The starting design is a nanobody that sits against a mostly helical face of its target, a DUF4102 domain-containing protein from Methylobacterium. All structures and binding outcomes here are computed predictions, not measurements.

Target sequence: MSLLNPTAALARAVAGVAAQGFVVVARNTRGDSVYLKPDGCTYALRISNHARTPKQRKNHPDAITSLVIRASTGPAQVDALVETALRNFAGERRKREGDRGGKNDEPAVP

Starting nanobody: QVQLVESGGGLVQAEGSLRLSCLVSGDIVGLFRMGWYRQAPGKQREFVARILLFGDTEYADSVRGRFTISKDNSKKTLYLQMGSLQPEDTAVYYCRLAWGRDYWGQGTQVTVSS

Computed backbone of the complex, before any changes:
Amino acid sequence: MSLLNPTAALARAVAGVAAQGFVVVARNTRGDSVYLKPDGCTYALRISNHARTPKQRKNHPDAITSLVIRASTGPAQVDALVETALRNFAGERRKREGDRGGKNDEPAVP
Amino acid sequence: QVQLVESGGGLVQAEGSLRLSCLVSGDIVGLFRMGWYRQAPGKQREFVARILLFGDTEYADSVRGRFTISKDNSKKTLYLQMGSLQPEDTAVYYCRLAWGRDYWGQGTQVTVSS
């Protein structure tokens, strides 16, 4: 398979994440940074052609992981990167929910 | 942690149908690299069906056209619709998720009588 240019690789990656039930919640003006959330989740996964800047961190503090695709990339490699990004997001989400969750696991008395 | 719980197995007559479910719990954000395997007594565990990142499906030749894998992301559930069942489909059916390591359910018994 031919390599996808970075714009096409980004589009494929966004589609792969969306296929898992994430929805796009934000894009930058150029459209080359995309933020997605699973249903009911306060945390976002960022996918972009560029490294995250301090301004982007300030504007999107809920983005807890990032997939950056700068180079032309084959479709199979994009899919592998997406799978890795989804696993990383799940792990980072678990860490933050575990810390915030504080084990409020005492049973509620009816 | 991730846990997989299969259900929907049972005894069915030849040419009958069953739908298996695999409920996924724990820290997941998608239903991909998931599939169904089966193991008949005295045989090696064999691939049945899997679902890919974009929702495309792959099937073993022995079940193509008779079985359908599907998913419901909102319910965190993977399904296997089994039609035109034959005695050779008798096996324990396992749900698998391959996220860095293999996760397997406990299995659900499917028995197809003549």

Numbering is sequential along each chain, not by an antibody scheme. In the binder's CDR1, Asp27 rests against target Arg94, and Val29 nestles among target Phe22, Leu86, Phe89 and Ala90. Phe32 covers target Gln20, Glu83 and Leu86. Arg33 forms a salt bridge with target Glu83 but lies near the like-charged Arg87.

In CDR2, Leu53 meets target Gly16, Asp79 and Val82, while Phe54 lies over target Arg12, Ala15 and Gly16. Binder Leu31 and Leu53 both make backbone hydrogen bonds to target Gln20. Framework Asn73 bonds to the backbone of target Ala19, and Trp99 in CDR3 leans on target Arg87 and Ala90.

Each variant mutates the binder and is compared with the working design, the best so far. Its mutations carry forward only if it does better.

## Variant 1: positions 29, 52 and 99

Do alanine in place of Val29, glycine in place of Leu52 and phenylalanine in place of Trp99 make a weaker binder?

Result: Yes, a weaker one is predicted, with no reliable pose. All three side chains shrink, so Val29 and Trp99 may give up useful packing. Leu52 has no stable target contact to lose.

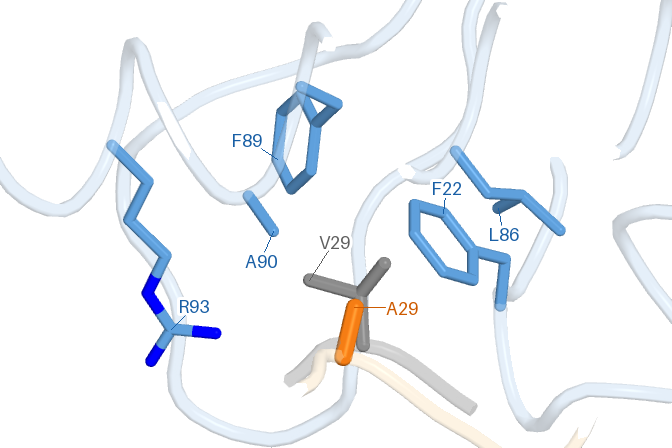
Alanine in place of Val29 near target Phe22, Leu86, Phe89 and Ala90, with the old side chain gray, the new one orange and target residues blue. The close-ups each come from a single predicted structure, whose polar contacts are dashed; the description keeps to bonds found in a majority of the models.

## Variant 2: positions 27, 31 and 32

Can you tell me if leucine in place of Asp27, phenylalanine in place of Leu31 and tyrosine in place of Phe32 compromise binding?

Result: Yes, predicted binding is compromised, and the placement is uncertain. Losing the negative charge near target Arg94 could matter, as could extra bulk near target Gln20.

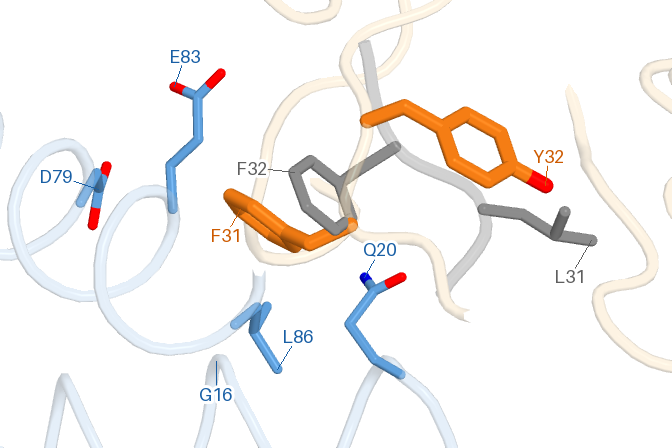
Tyrosine in place of Phe32 and phenylalanine in place of Leu31, with target Gln20, Glu83 and Leu86.

## Variant 3: positions 28, 29 and 99

Do valine in place of Ile28, alanine in place of Val29 and phenylalanine in place of Trp99 improve binding, or are they a liability?

Result: They are a predicted liability, leaving no dependable pose. Ile28 makes no lasting target contact. Suspicion falls on the two mutations shared with variant 1, though neither is tested alone.

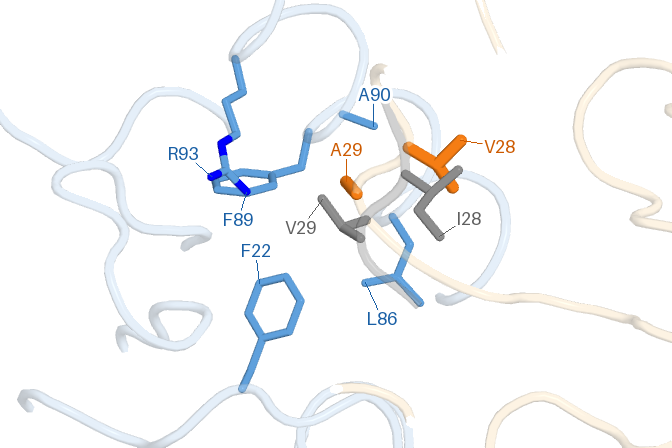
Alanine in place of Val29 and valine in place of Ile28, laid onto the earlier pose near target Phe22, Leu86 and Phe89.

## Variant 4: positions 33, 54 and 102

Is the binder weaker with asparagine in place of Arg33, tyrosine in place of Phe54 and glutamate in place of Asp102?

Result: Not weaker; stronger, in fact, by prediction, and this becomes the working design. Tyr54 keeps the old packing, extends it to target Asp79, and hydrogen-bonds to Asp79 and the backbone of target Arg12. Asn33 only grazes target Glu83, giving up the salt bridge but also the like charge beside target Arg87. Position 102 stays off the target, and binder Asn73 loses its bond. The credit cannot be divided.

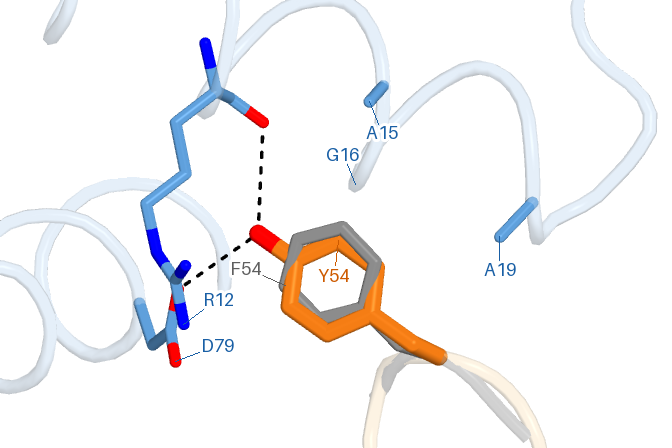
Tyrosine in place of Phe54, with target Arg12, Ala15, Gly16 and Asp79.

## Variant 5: position 54

Can you tell me if leucine in place of Tyr54 compromises binding?

Result: Yes, modelled binding suffers, and no clear pose emerges. Leucine cannot make tyrosine's side-chain hydrogen bonds, which plausibly help anchor CDR2 in this design.

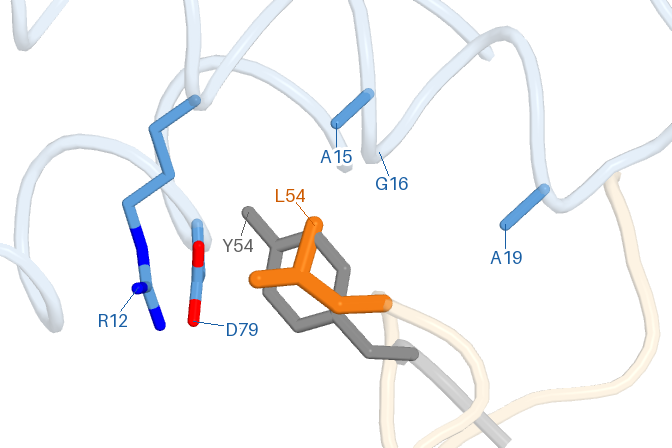
Leucine in place of Tyr54, with target Arg12, Ala15, Gly16 and Asp79.

## Variant 6: position 30

Does tyrosine in place of Gly30 improve binding, or is it a liability?

Result: It is a predicted liability, with the binder's position unresolved. Gly30 only brushes target Gln20, but the loop may need its small size or backbone flexibility.

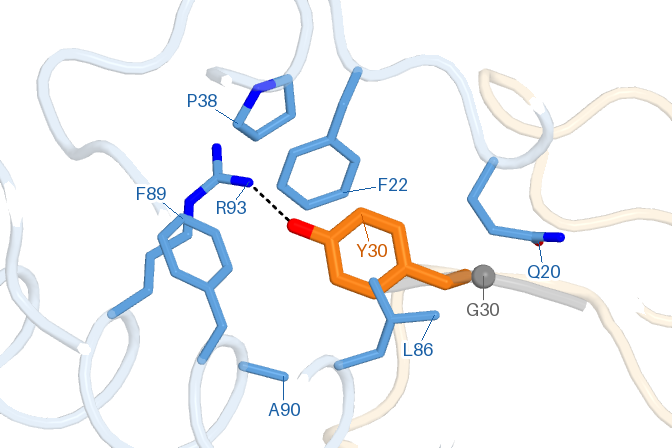
Tyrosine in place of Gly30, with target Gln20, Phe22, Leu86 and Phe89.

## Variant 7: position 54

Does serine in place of Tyr54 make a weaker binder?

Result: Yes, a far weaker one is predicted, with no trustworthy pose. Serine has a hydroxyl but is probably too short to reproduce tyrosine's bonds or cover target Ala15 and Gly16.

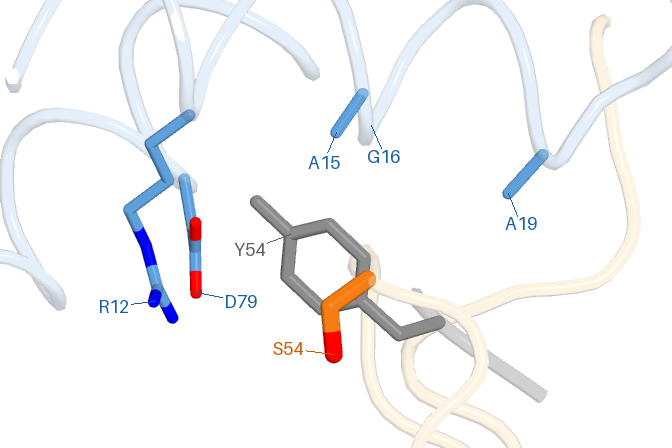
Serine in place of Tyr54, with target Arg12, Ala15, Gly16 and Asp79.

## Variant 8: positions 28, 54 and 55

Can you tell me if valine in place of Ile28, leucine in place of Tyr54 and asparagine in place of Gly55 compromise binding?

Result: They don't; they greatly strengthen predicted binding, and all three enter the working design. Leu54 covers target Arg12, Ala15 and Gly16 without tyrosine's hydrogen bonds. Asn55 lightly touches target Ala19, where glycine had no regular contact, and Val28 loses a faint contact with target Ala90. These contacts hardly explain the gain. Since Leu54 alone was a setback, its effect evidently depends on one or both companions.

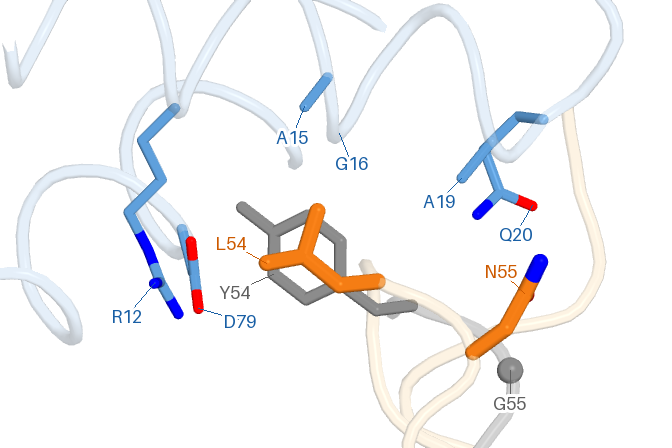
Leucine in place of Tyr54 and asparagine in place of Gly55, with target Arg12, Gly16, Ala19 and Gln20.

## Variant 9: positions 27, 31 and 55

Do leucine in place of Asp27, isoleucine in place of Leu31 and aspartate in place of Asn55 improve binding, or are they a liability?

Result: They are a large predicted liability, and the pose is indeterminate. Asp27, now against target Ala90 and Arg94, loses its charge. Isoleucine's branching might disturb the backbone bond to target Gln20, and aspartate lacks asparagine's hydrogen-donating amide. Any could contribute.

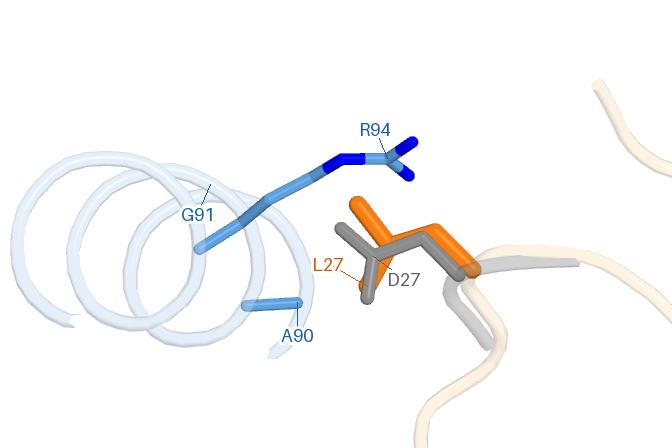
Leucine in place of Asp27, laid onto the earlier pose beside target Ala90, Gly91 and Arg94.

## Variant 10: positions 29, 31 and 100

Is the binder weaker with isoleucine in place of Val29, phenylalanine in place of Leu31 and serine in place of Gly100?

Result: Yes, much weaker in the model. Ile29 keeps target Leu86 and Ala90 but trades Phe22 for Arg87, and Phe31 retains the backbone bond to target Gln20. Ser100 bonds to target Glu83 and Arg87, where glycine only skimmed Arg87. However, binder Asp27 leaves target Ala90, Trp99 leaves target Arg87, and framework Lys71 loses a hydrogen bond to target Gln20. The new bonds apparently cannot offset these losses.

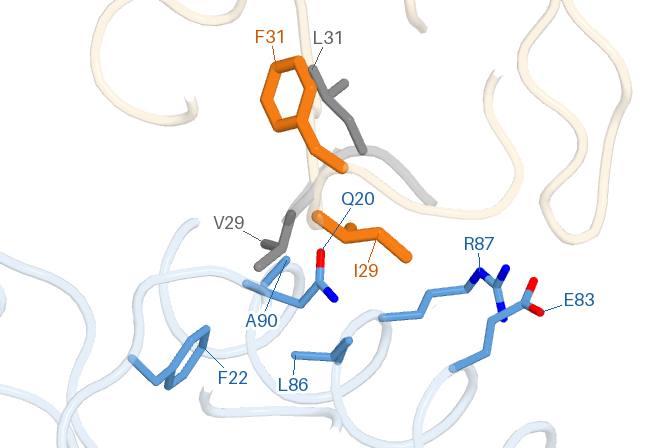
Isoleucine in place of Val29 and phenylalanine in place of Leu31, with target Gln20, Phe22, Leu86 and Arg87.

## Variant 11: position 27

Can you tell me if tyrosine in place of Asp27 compromises binding?

Result: Yes, computed binding is compromised. Tyr27 still meets target Arg94 but not Ala90, and binder Trp99 slips off target Arg87. A small acidic residue may suit the positive Arg94 better, although no salt bridge is seen.

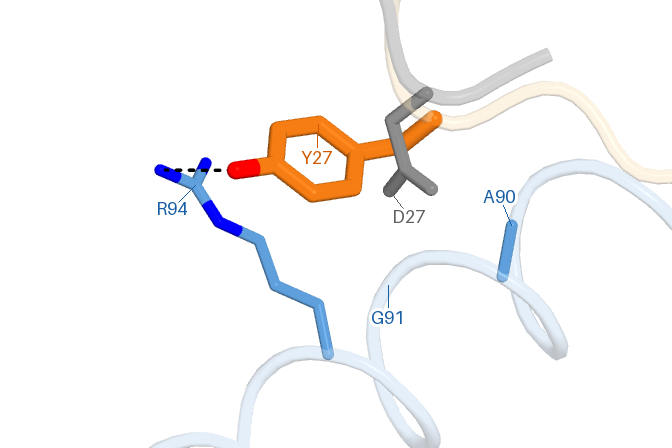
Tyrosine in place of Asp27, with target Ala90, Gly91 and Arg94.

## Variant 12: positions 29, 31 and 54

Do isoleucine in place of Val29, glutamate in place of Leu31 and threonine in place of Leu54 improve binding, or are they a liability?

Result: They are a severe predicted liability, without a settled pose. Isoleucine may fit poorly beside target Phe22, glutamate puts a charge near target Gln20, and threonine offers less nonpolar cover for target Ala15 and Gly16.

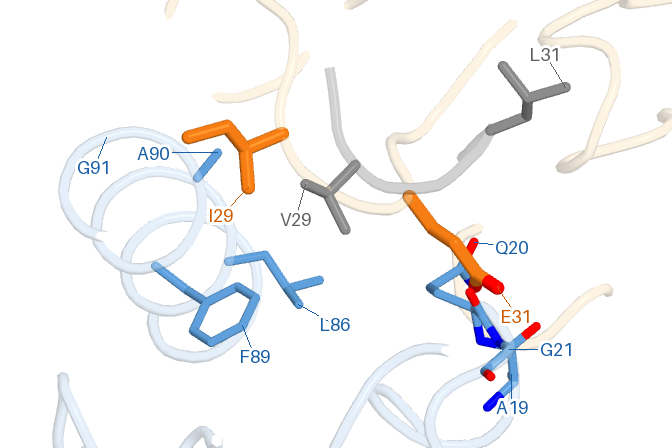
Isoleucine in place of Val29 and glutamate in place of Leu31, laid onto the earlier pose near target Gln20, Leu86 and Phe89.

## Variant 13: positions 32, 55 and 100

Do tyrosine in place of Phe32, tyrosine in place of Asn55 and serine in place of Gly100 make a weaker binder?

Result: Yes, far weaker by prediction, with no convincing placement. Every side chain grows, so crowding near target Leu86, Ala19 or Arg87 is a possible cause.

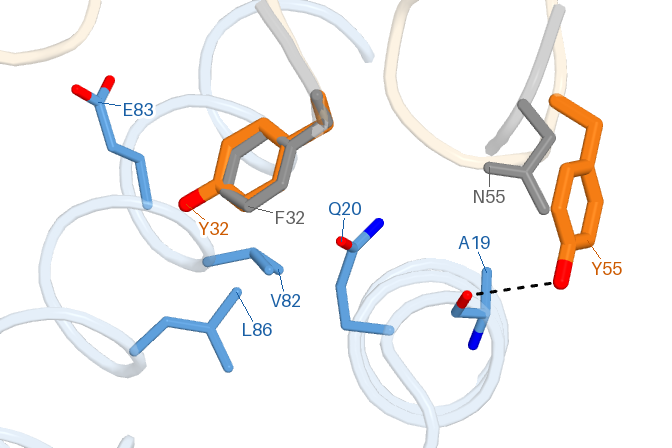
Tyrosines in place of Phe32 and Asn55, with target Ala19, Gln20, Glu83 and Leu86.

## Variant 14: positions 32, 99 and 100

Can you tell me if arginine in place of Phe32, tyrosine in place of Trp99 and serine in place of Gly100 compromise binding?

Result: Yes, predicted binding drops sharply, and the pose is unreliable. Phe32 and Trp99 both contact target Leu86 in the working design, and a charged chain and a smaller ring probably cover it less well.

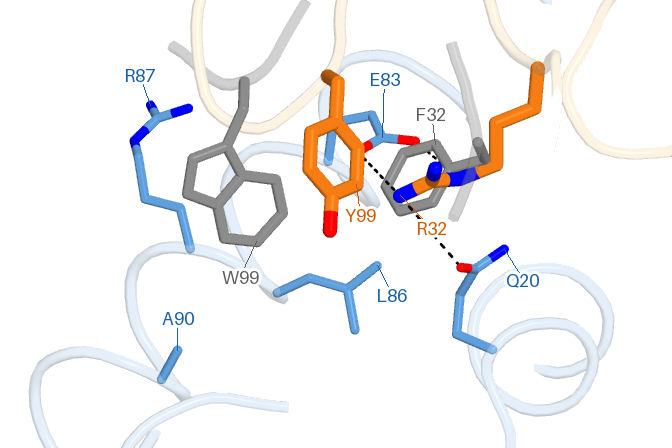
Arginine in place of Phe32 and tyrosine in place of Trp99, with target Glu83, Leu86 and Arg87.

## Variant 15: position 98

Does arginine in place of Ala98 improve binding, or is it a liability?

Result: It improves predicted binding and joins the working design. Ala98 has no consistent target contact, whereas Arg98 just reaches target Glu83. Opposite charges may help, but so slight a contact leaves the explanation tentative.

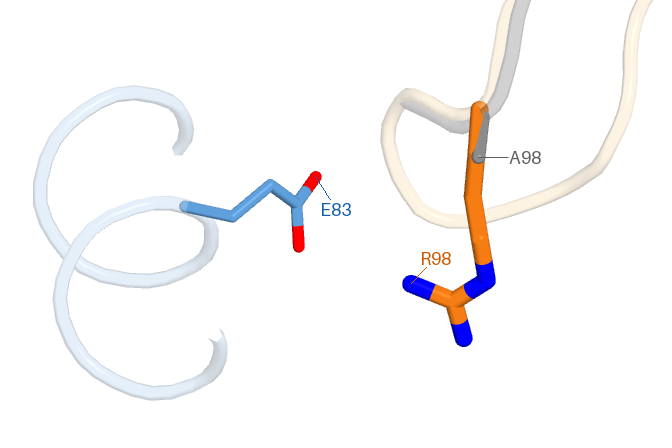
Arginine in place of Ala98, with target Glu83.

## Variant 16: position 32

Is the binder weaker with leucine in place of Phe32?

Result: Yes, it is predicted to be much weaker. Leu32 keeps target Gln20 and Glu83 but misses Leu86. Binder Leu54 leaves target Gly16, and Gly100 loses the backbone bond to target Glu83 that it makes in the working design. Binder Asn33 gains a bond to Glu83 and Trp99 reaches target Ala90, without making up the difference. The phenyl ring seems to span this site as leucine cannot.

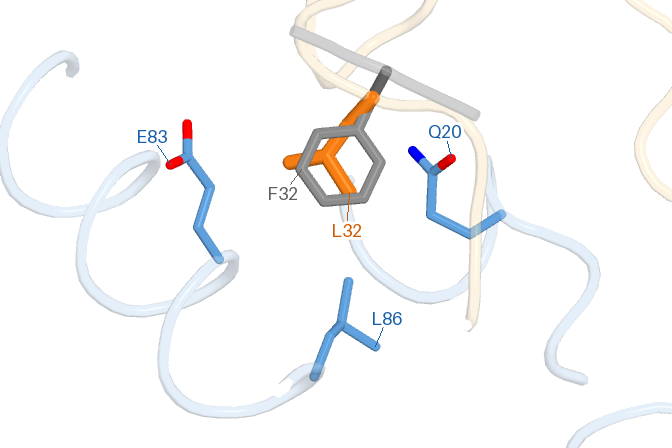
Leucine in place of Phe32, with target Gln20, Glu83 and Leu86.

## Variant 17: positions 30, 32 and 33

Can you tell me if arginine in place of Gly30, leucine in place of Phe32 and tyrosine in place of Asn33 compromise binding?

Result: Yes, heavily in the model, and no firm pose remains. Leu32 is costly even alone, so the effect of added bulk near target Gln20 and Glu83 cannot be separated out.

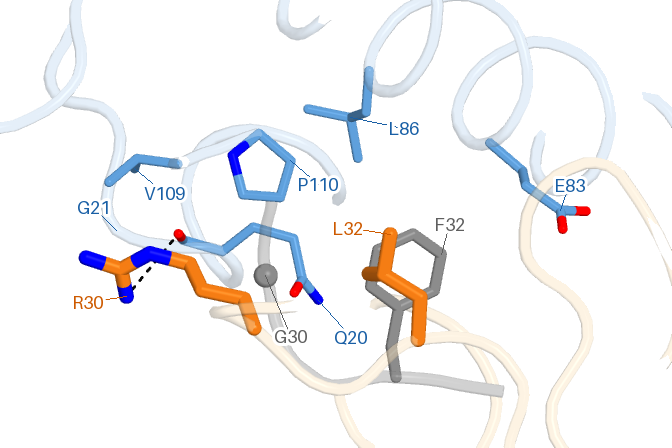
Leucine in place of Phe32 and arginine in place of Gly30, with target Gln20, Glu83 and Leu86.

## Variant 18: positions 31, 53 and 54

Do phenylalanine in place of Leu31, tryptophan in place of Leu53 and phenylalanine in place of Leu54 improve binding, or are they a liability?

Result: They are a major predicted liability, leaving the placement in doubt. The starting design accommodates Phe54, so crowding by Trp53 near target Gly16, Asp79 and Val82, or by Phe31, seems likelier, though unproven.

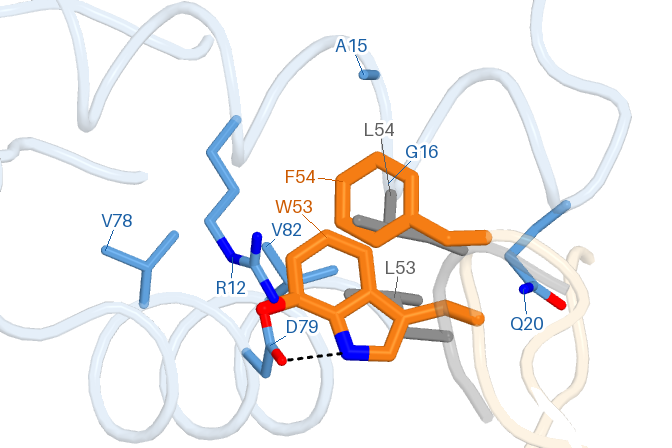
Tryptophan in place of Leu53 and phenylalanine in place of Leu54, with target Arg12, Gly16, Asp79 and Val82.

## Variant 19: position 55

Does glycine in place of Asn55 make a weaker binder?

Result: Yes, a far weaker one is predicted. In the working design, Asn55 now hydrogen-bonds to target Gln20 and the backbone of Ala19. Glycine loses both, and binder Leu54 comes away from target Gly16. The amide appears to hold CDR2 in position, suggesting it also contributed in variant 8.

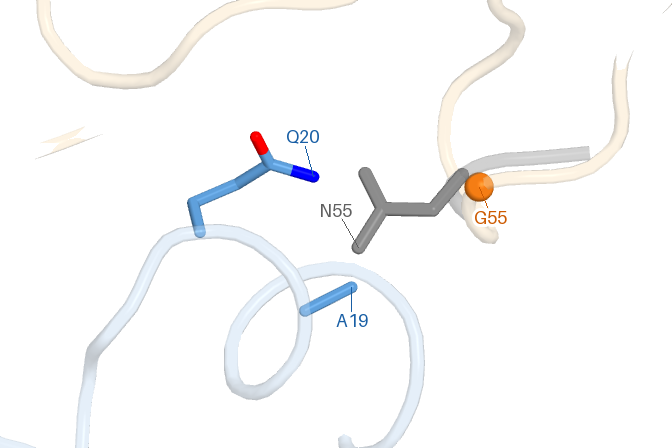
Glycine in place of Asn55, with target Ala19 and Gln20.

## What the target wants

The best design is variant 15, which differs from the start by Val28, Asn33, Leu54, Asn55, Arg98 and Glu102. It is predicted to bind far better than the start, with a confidently modelled interface.

Final nanobody: QVQLVESGGGLVQAEGSLRLSCLVSGDVVGLFNMGWYRQAPGKQREFVARILLLNDTEYADSVRGRFTISKDNSKKTLYLQMGSLQPEDTAVYYCRLRWGREYWGQGTQVTVSS

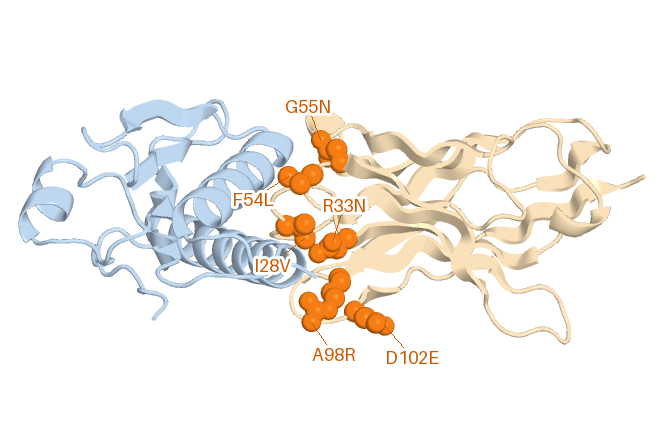
The whole final complex, with the target pale blue, the binder pale orange and side chains that differ from the start as orange spheres.

The predictions favor hydrogen bonds around target Gln20, supplied by binder Leu31, Leu53, Asn55 and Lys71, with nonpolar packing on either side. In CDR2, they favor Leu53 against target Gly16, Asp79 and Val82, and Leu54 over target Arg12, Ala15 and Gly16, accompanied by the amide of Asn55.

In CDR1, they favor the ring of Phe32 across target Gln20, Glu83 and Leu86, compact Val29 against target Phe22 and Ala90, and acidic Asp27 near target Arg94. In CDR3, they favor broad Trp99 on target Leu86 and Arg87, with positive Arg98 and the Gly100 backbone near target Glu83. Support for keeping residues 29, 31, 53, 99 and 100 comes only from contacts and combined mutations.

The predictions disfavor tyrosine at binder positions 27 and 30, leucine at 32, serine at 54 and glycine at 55. They also warn against judging a mutation apart from its neighbors, since Leu54 loses alone yet belongs to the best design.